Nanobody substitutions against a phage immunity repressor protein

The surface this nanobody covers on its target, the phage immunity repressor protein from Enterobacterales, consists of a stretch of strand and neighbouring helix and loop residues, mixing nonpolar side chains with arginines. All structures and binding effects described here are computed predictions, and none has been measured.

Target sequence: MATTLTPSHPQFVFVFAAVRRADRKPRICMLRTVASDEHAARLSLVRDYVLSFAGRLPVAEVRA

Starting nanobody: EVQLLESGGGLVQAGDSLRLSCAASGRTSSNYFMGWFRQAPGKEREFVAAIMWNVGLTYYADSVKGRFTISRDNAKNTVYLQMNSLKPEDTAIYYCAANKGSIIDQARSPSEYHYWGQGTQVTVSS

The two are predicted to dock like this:
């Protein structure tokens, strides 16, 4: 019997209030990003945005 | 570094089905969007569908919802667009694209995609 490996890394939707660093006129927007933890989510965004953590949601609750 | 190669386009009749493929090469992060966009002559490039690779979340333009299905094959590093019930207004060049970020809010915007394929023509005759 062959073993089927389905790697599953728990993923969540992290929500940040964000301001894009390149914008001349700062505007707060809400960004939703998928990551395994808040640190990873923040690292993927910090280059382009100033971030304030706003929450974490299960992936199943996110709609396009 | 990601390279994208589309295939599967062609000439079909209204009501037919067609499946596009987009093979991705190069290493990518585990959380990114791959998507399909299309451009008809004289029109702006428009969003068709997107899938977030790691979690399988899918998004569709209203004009294709229920007719098109985006899917992926991890083993082949390939994304598919199954197009059913094709209409003449689906005629366009279809582009595969990749956004290496994981921001859900960017999935529908072509300006947020960093890598693009060369495009494949789909022509639906009436």
């Amino acid at each position: 019997m062959a073993t089927t490996l389905t790697p599953s890394h728990p993923q969540f939707v992290f929500v940040f209030a964000a301001v894009r660093r390149a914008d001349r006129k700062p505007r707060i927007c809400m960004l939703r990003t998928v990551a395994s933890d808040e640190h990873a989510a923040r690292l993927s965004l910090v280059r382009d945005y100033v971030l304030s953590f706003a929450g974490r949601l299960p992936v199943a609750e996110v709609r396009a | 570094e990601v390279q994208l190669l589309e295939s599967g386009g062609g000439l079909v009749q209204a009501g037919d089905s067609l499946r596009l493929s987009c093979a991705a090469s190069g290493r990518t992060s585990s959380n990114y969007f791959m998507g399909w966009f299309r451009q008809a002559p004289g029109k702006e490039r428009e969003f068709v569908a997107a899938i977030m690779w790691n979690v399988g979340l899918t998004y569709y333009a209203d004009s294709v919802k229920g007719r098109f299905t985006i899917s992926r094959d991890n083993a082949k590093n390939t994304v598919y667009l199954q197009m059913n019930s094709l209409k003449p207004e689906d005629t366009a060049i279809y582009y595969c694209a990749a956004n290496k970020g994981s921001i859900i809010d960017q999935a529908r915007s072509p300006s947020e995609y960093h890598y693009w394929g060369q495009g494949t023509q789909v022509t639906v005759s009436s």

Residues are numbered sequentially along each chain, not by an antibody scheme. Every substitution is in the binder, and each mutant is compared with the parent sequence, the best design so far, which changes only where stated.

1. Problem: Met52 in CDR2 rests against target Val34, while Asp105 in CDR3 forms a salt bridge with target Arg32 and hydrogen-bonds to its backbone. What follows from Met52 to Val with Asp105 to Tyr? Solution: The mutant is predicted to bind far worse. It cannot be placed reliably on the target, and either substitution could be responsible.

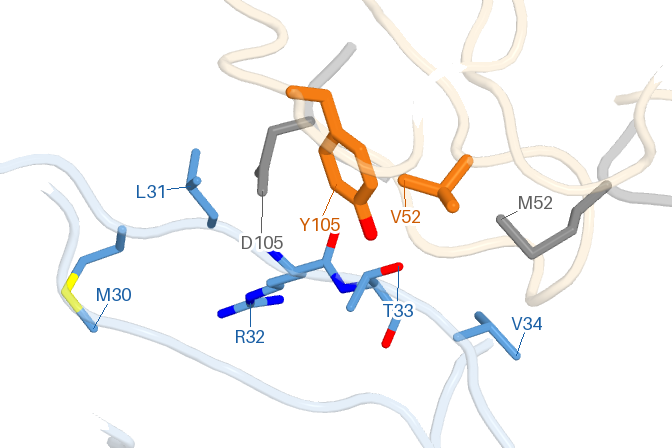
Met52 to Val and Asp105 to Tyr beside target Met30 through Val34, with old side chains gray, new ones orange and target residues blue. Each close-up shows one of several predicted models, with close polar atoms joined by dashes; some don't hold up in repeat predictions, and the text doesn't count them.

2. Problem: Asn31 in CDR1 and Ser102 in CDR3 both hydrogen-bond to the backbone of target Val34, and the serine also bonds to target Thr33. How do Asn31 to Leu and Ser102 to Asp fare together? Solution: Computed binding goes down sharply, leaving no dependable complex. Disrupted hydrogen bonding along the strand is a plausible cause.

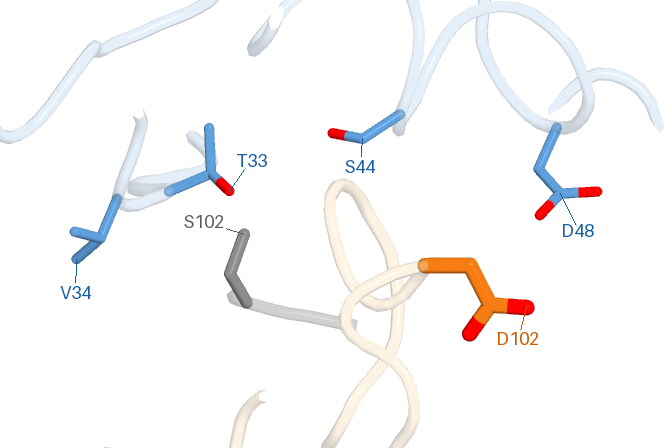
Ser102 to Asp, overlaid on the parent's pose, near target Thr33, Val34, Ser44 and Asp48.

3. Problem: Asn54 in CDR2 hydrogen-bonds to target Gln11. What does Asn54 to Ser do? Solution: Predicted binding is about the same, and the parent sequence stays. Serine only grazes target Pro7 and Val34, suggesting that the lost bond contributes little.

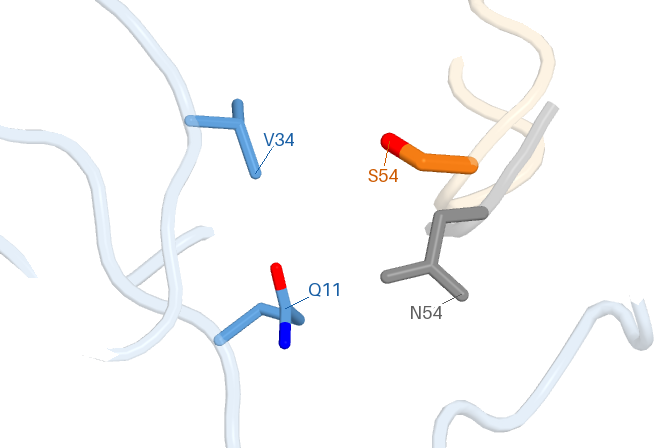
Asn54 to Ser beside target Gln11 and Val34.

4. Problem: Met52 touches target Val34, and Gln106 in CDR3 hydrogen-bonds to target Tyr49. What comes of Met52 to Leu with Gln106 to Leu? Solution: The mutant ranks about level and is not kept. Leu52 still meets target Val34, while Leu106 merely brushes target Arg20 and Tyr49. Both substitutions may be neutral, or their effects may cancel.

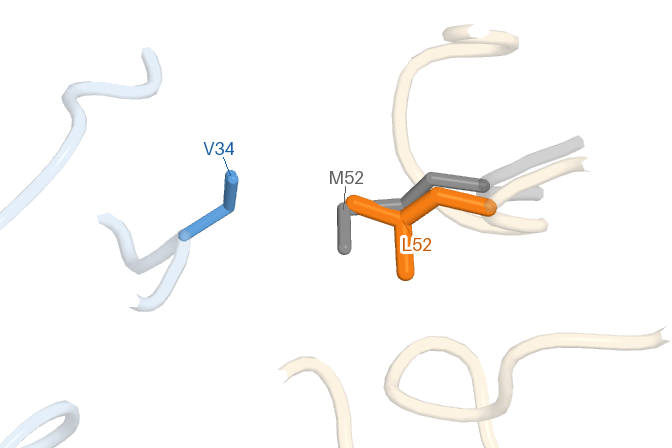
Met52 to Leu beside target Val34.

5. Problem: Ile104 in CDR3 lies among target Val13, Arg32, Val34 and Val62, pairing backbone to backbone with that arginine. What is the effect of Ile104 to Thr? Solution: The predicted loss is large, and the binder's placement becomes uncertain. Threonine is smaller and brings a hydroxyl, which probably suits this valine-rich patch poorly.

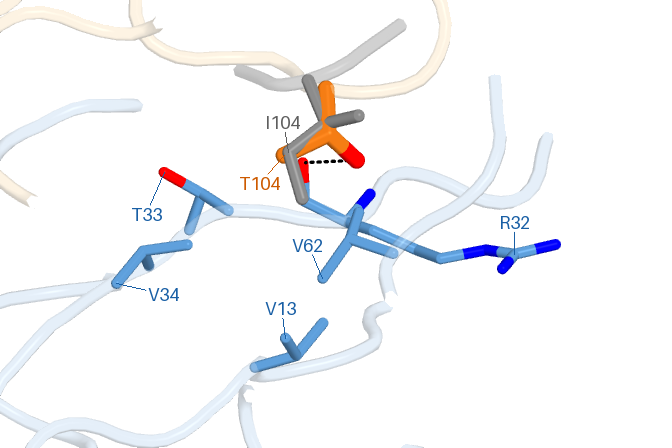
Ile104 to Thr among target Val13, Arg32, Val34 and Val62.

6. Problem: Ser102 bonds to target Thr33 and Val34 through both its side chain and its backbone. How does Ser102 to Asp fare alone? Solution: It is predicted to bind worse, with no trustworthy arrangement of the chains. A likely reason is that charged aspartate cannot donate a hydrogen bond as the serine hydroxyl does.

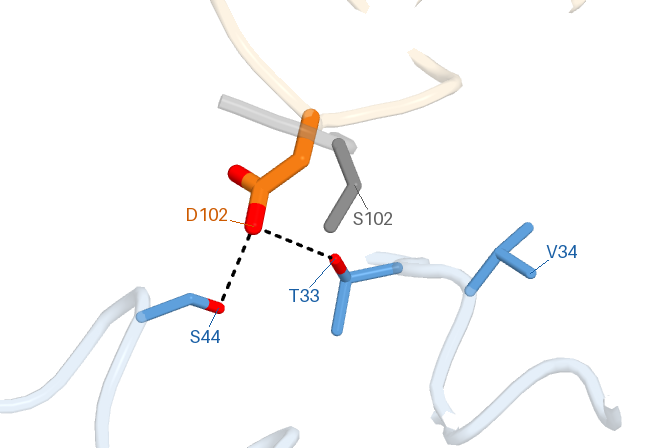
Ser102 to Asp near target Thr33, Val34 and Ser44.

7. Problem: Asp105 engages both the charge and the backbone of target Arg32. What happens with Asp105 to Ser? Solution: Computed binding goes down, and the complex is no longer well defined. Serine is short and neutral, so it gives up the salt bridge and probably offers little in exchange.

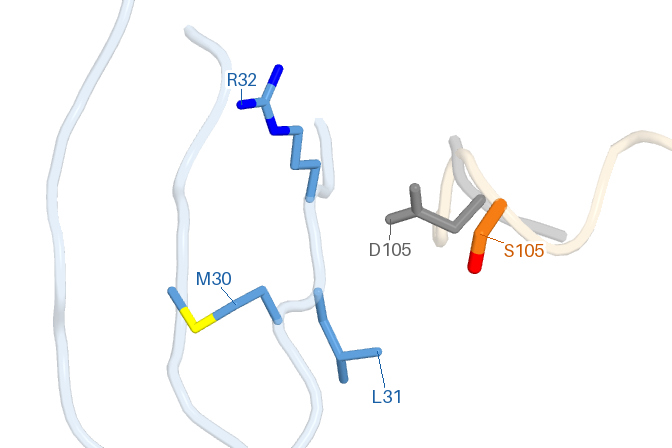
Asp105 to Ser beside target Met30, Leu31 and Arg32.

8. Problem: Met52 makes nonpolar contact with target Val34. What does Met52 to Leu do by itself? Solution: The mutant is predicted to bind better and becomes the parent sequence. Leucine touches the same valine, so the contacts do not explain the gain, though a less flexible side chain may cost less to hold in place.

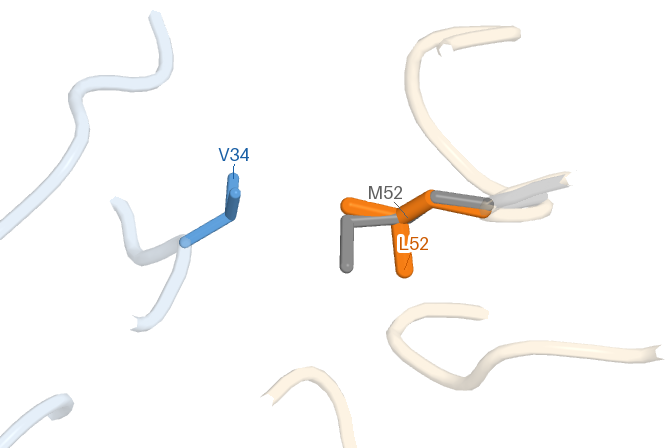
Met52 to Leu next to target Val34.

9. Problem: Ile103 in CDR3 leans on target Leu31 and Leu45. How does Ile103 to Ser compare? Solution: It ranks far lower and has no reliable position on the target. A small polar side chain presumably cannot cover the two leucines.

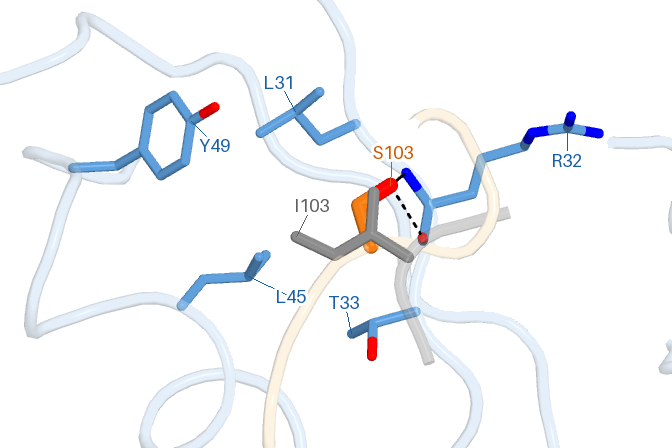
Ile103 to Ser near target Leu31, Leu45 and Tyr49.

10. Problem: Asp105 pairs with target Arg32, whereas Ser111 in CDR3 has no lasting target contact. What results from Asp105 to Glu with Ser111 to Asp? Solution: Computed binding goes up, and both substitutions are carried forward. Glu105 keeps the salt bridge and backbone bond and also reaches target Leu31, while Asp111 finds no steady partner. Binder Val55 gains a backbone hydrogen bond to target Arg63, and binder Leu57 meets target Val62 and Arg63, although binder Ile104 leaves target Val34. Glutamate's extra reach may help, but neither substitution is tested alone.

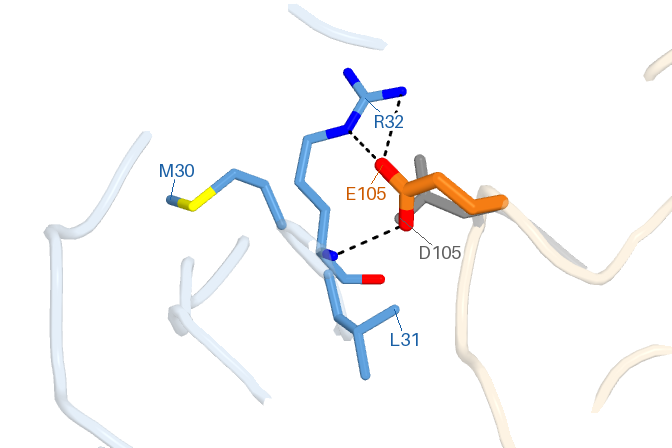
Asp105 to Glu beside target Met30, Leu31 and Arg32.

11. Problem: Glu105 now lies against target Leu31 and pairs with target Arg32. What does Glu105 to Tyr bring? Solution: A large predicted loss follows, with no credible bound structure. Tyrosine removes the negative charge, and its ring may fit poorly beside the strand.

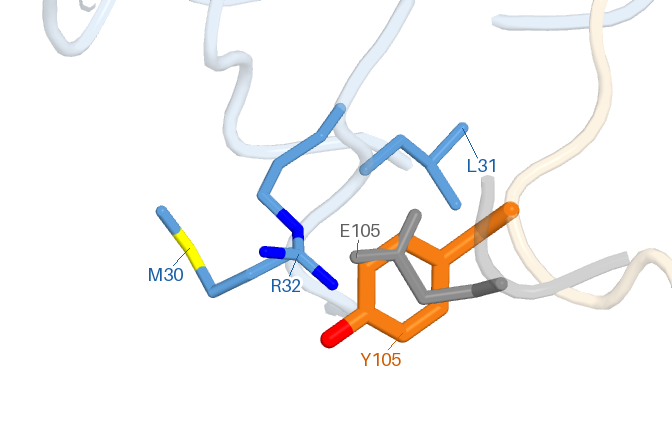
Glu105 to Tyr, overlaid on the parent's pose, beside target Met30, Leu31 and Arg32.

12. Problem: Asn54 now only skims target Pro7, Gln11 and Val34, and Ser109 in CDR3 has no steady target partner. How do Asn54 to Ser and Ser109 to Arg fare? Solution: The mutant ranks higher and becomes the parent sequence. Ser54 settles against target Pro7, and binder Ser30 now touches target Leu5 and hydrogen-bonds to its backbone. Arg109 makes no lasting target contact. Since Ser54 alone is neutral in an earlier parent, the gain could reflect Arg109, the pair or the changed background.

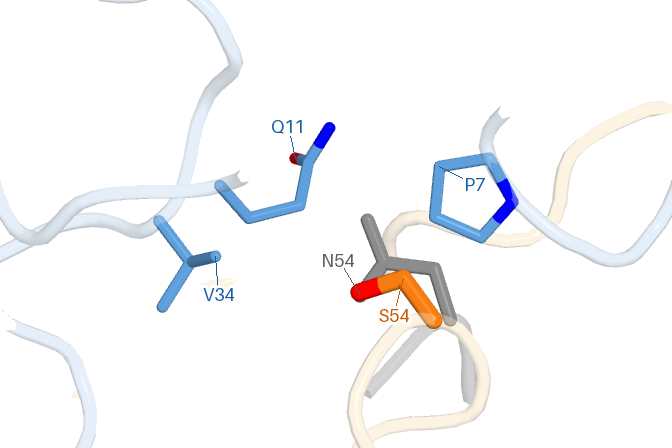
Asn54 to Ser near target Pro7, Gln11 and Val34.

13. Problem: Ile103 sits against target Leu31, Leu45 and Tyr49. What is the effect of Ile103 to Gln? Solution: The mutant is predicted to bind far worse and cannot be positioned with confidence. Glutamine is larger than serine yet fares similarly, suggesting that this site needs nonpolar character and not just bulk.

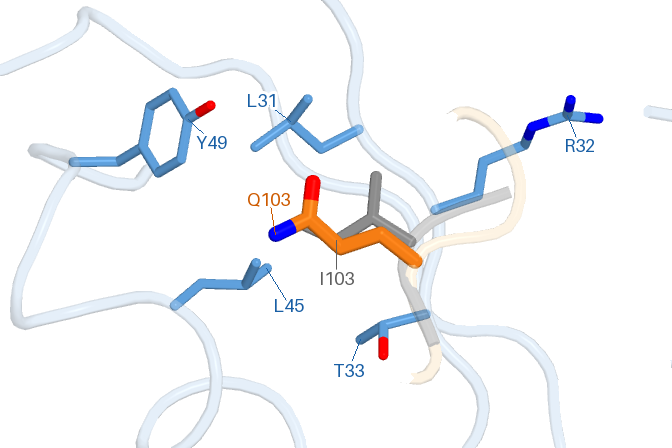
Ile103 to Gln near target Leu31, Leu45 and Tyr49.

14. Problem: Ser30 in CDR1 touches target Leu5 and bonds to its backbone. What follows from Ser30 to His? Solution: Computed binding is essentially unchanged, so the parent sequence stands. Histidine has no persistent target contact, and binder Ser54 parts from target Pro7. These contacts near the target's amino terminus appear dispensable.

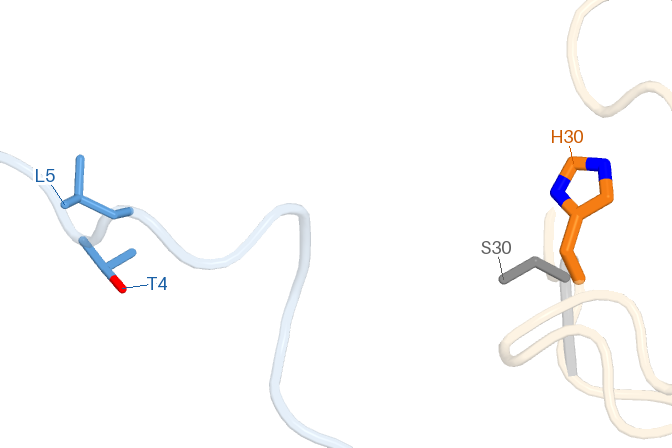
Ser30 to His beside target Thr4 and Leu5.

15. Problem: Ser29 in CDR1 grazes target Leu5, while Leu57 in CDR2 rests on target Val62 and Arg63. What do Ser29 to Tyr and Leu57 to His do together? Solution: Computed binding goes down steeply. Tyr29 still only grazes that leucine, and His57 shifts to target Val59. Binder Ser30 loses its hold on target Leu5, and binder Val55 its bond to target Arg63. The more polar histidine may unsettle CDR2, but the tyrosine could share the blame.

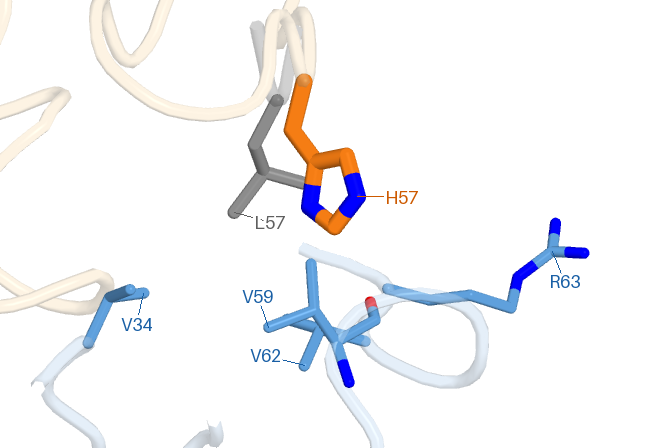
Leu57 to His among target Val34, Val59, Val62 and Arg63.

16. Problem: Gly56 in CDR2 makes only glancing contact with target Arg63. How does Gly56 to Arg fare? Solution: There is a predicted gain, and Arg56 joins the parent sequence. Its backbone hydrogen-bonds to target Arg63, while binder Ser30 and Ser54 lose their packing against target Leu5 and Pro7, respectively. Because the new bond uses the backbone, the benefit may come from steadying the loop by replacing a flexible glycine.

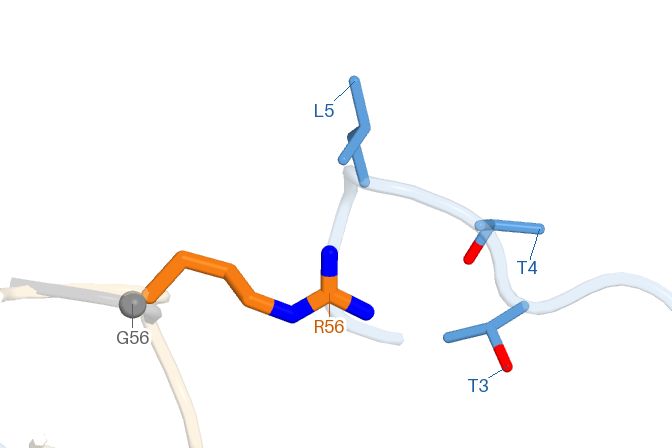
Gly56 to Arg with target Thr3, Thr4 and Leu5.

17. Problem: Gln106 still hydrogen-bonds to target Tyr49. What does Gln106 to Leu do alone? Solution: The mutant is predicted to bind worse. Leucine scarcely reaches target Arg20 and Tyr49, and binder Ile104 loses target Val13. The hydrogen bond probably matters, and its loss may have offset the benefit of Leu52 in mutant 4.

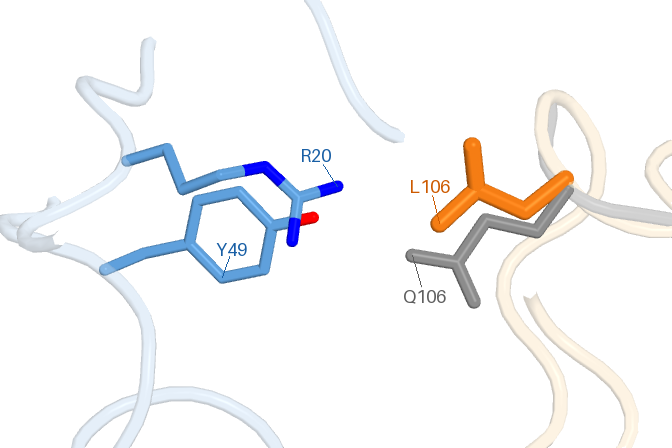
Gln106 to Leu beside target Arg20 and Tyr49.

18. Problem: Ile104 contacts target Val13, Arg32 and Val62, while Glu105 touches target Leu31 and forms the salt bridge with target Arg32. What comes of Ile104 to Phe with Glu105 to Gln? Solution: The pair ranks lower. Phe104 keeps the old contacts and adds target Thr33 and Val34. Gln105 still touches the leucine and bonds to the backbone of target Met30 and Arg32, but the salt bridge is gone. Binder Leu57 and Tyr59 also lose contacts with target Val62. The missing charge, the bulkier ring or both could be responsible.

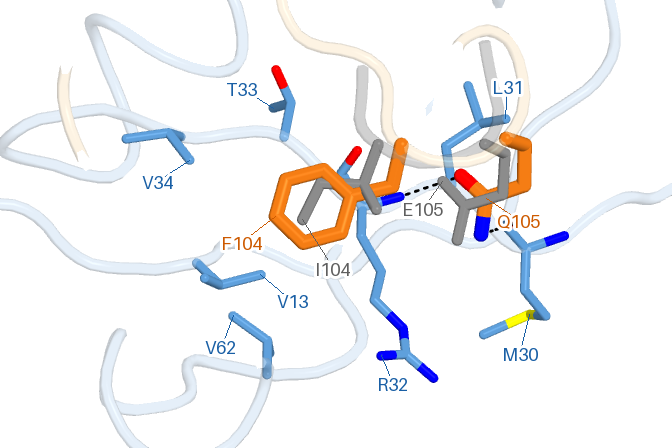
Ile104 to Phe and Glu105 to Gln near target Val13, Met30 through Val34, and Val62.

19. Problem: Glu105 uses its long acidic side chain to engage target Leu31 and Arg32. What happens with Glu105 to Val? Solution: The predicted loss is large, and no dependable complex emerges. Valine's side chain can form neither a salt bridge nor a hydrogen bond, which likely explains the result.

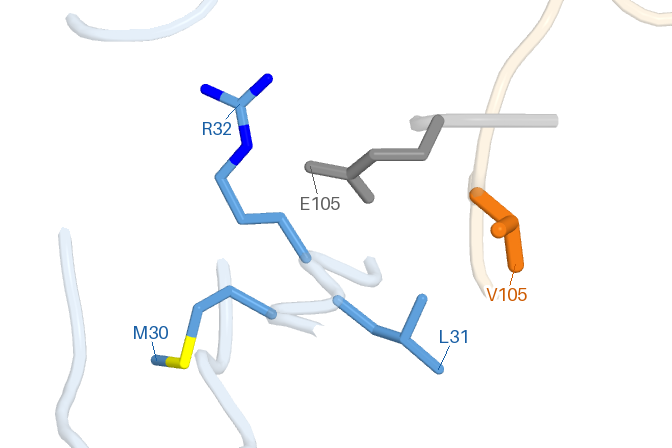
Glu105 to Val, overlaid on the parent's pose, beside target Met30, Leu31 and Arg32.

The best design overall is mutant 16, which carries Met52 to Leu, Asn54 to Ser, Gly56 to Arg, Asp105 to Glu, Ser109 to Arg and Ser111 to Asp. It is predicted to bind far better than the starting nanobody, and its interface is modelled with confidence.

Final sequence: EVQLLESGGGLVQAGDSLRLSCAASGRTSSNYFMGWFRQAPGKEREFVAAILWSVRLTYYADSVKGRFTISRDNAKNTVYLQMNSLKPEDTAIYYCAANKGSIIEQARRPDEYHYWGQGTQVTVSS

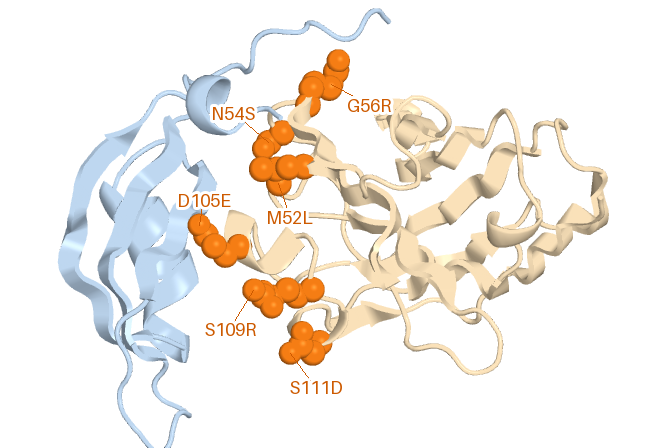
The whole final complex, with the target pale blue, the binder pale orange and side chains that differ from the start as orange spheres.

The predictions favor a binder whose CDR3 runs along the target strand from Leu31 to Val34. Binder position 102 suits serine's small hydroxyl, and positions 103 and 104 suit nonpolar isoleucines. Position 105 does best with an acid facing target Arg32, glutamate in the best design, and position 106 with glutamine bonded to target Tyr49. Binder Glu112 also pairs with target Arg20, though its contribution is untested. In CDR2, the predictions favor leucine at 52 against target Val34 and arginine over glycine at 56, with binder Val55, Leu57 and Tyr59 covering the target's carboxyl-terminal end.

They disfavor polar replacements at binder positions 103 and 104, aspartate at 102, uncharged residues at 105 and leucine at 106. Histidine at 57 and phenylalanine at 104 are doubtful choices, though each appears only alongside another substitution.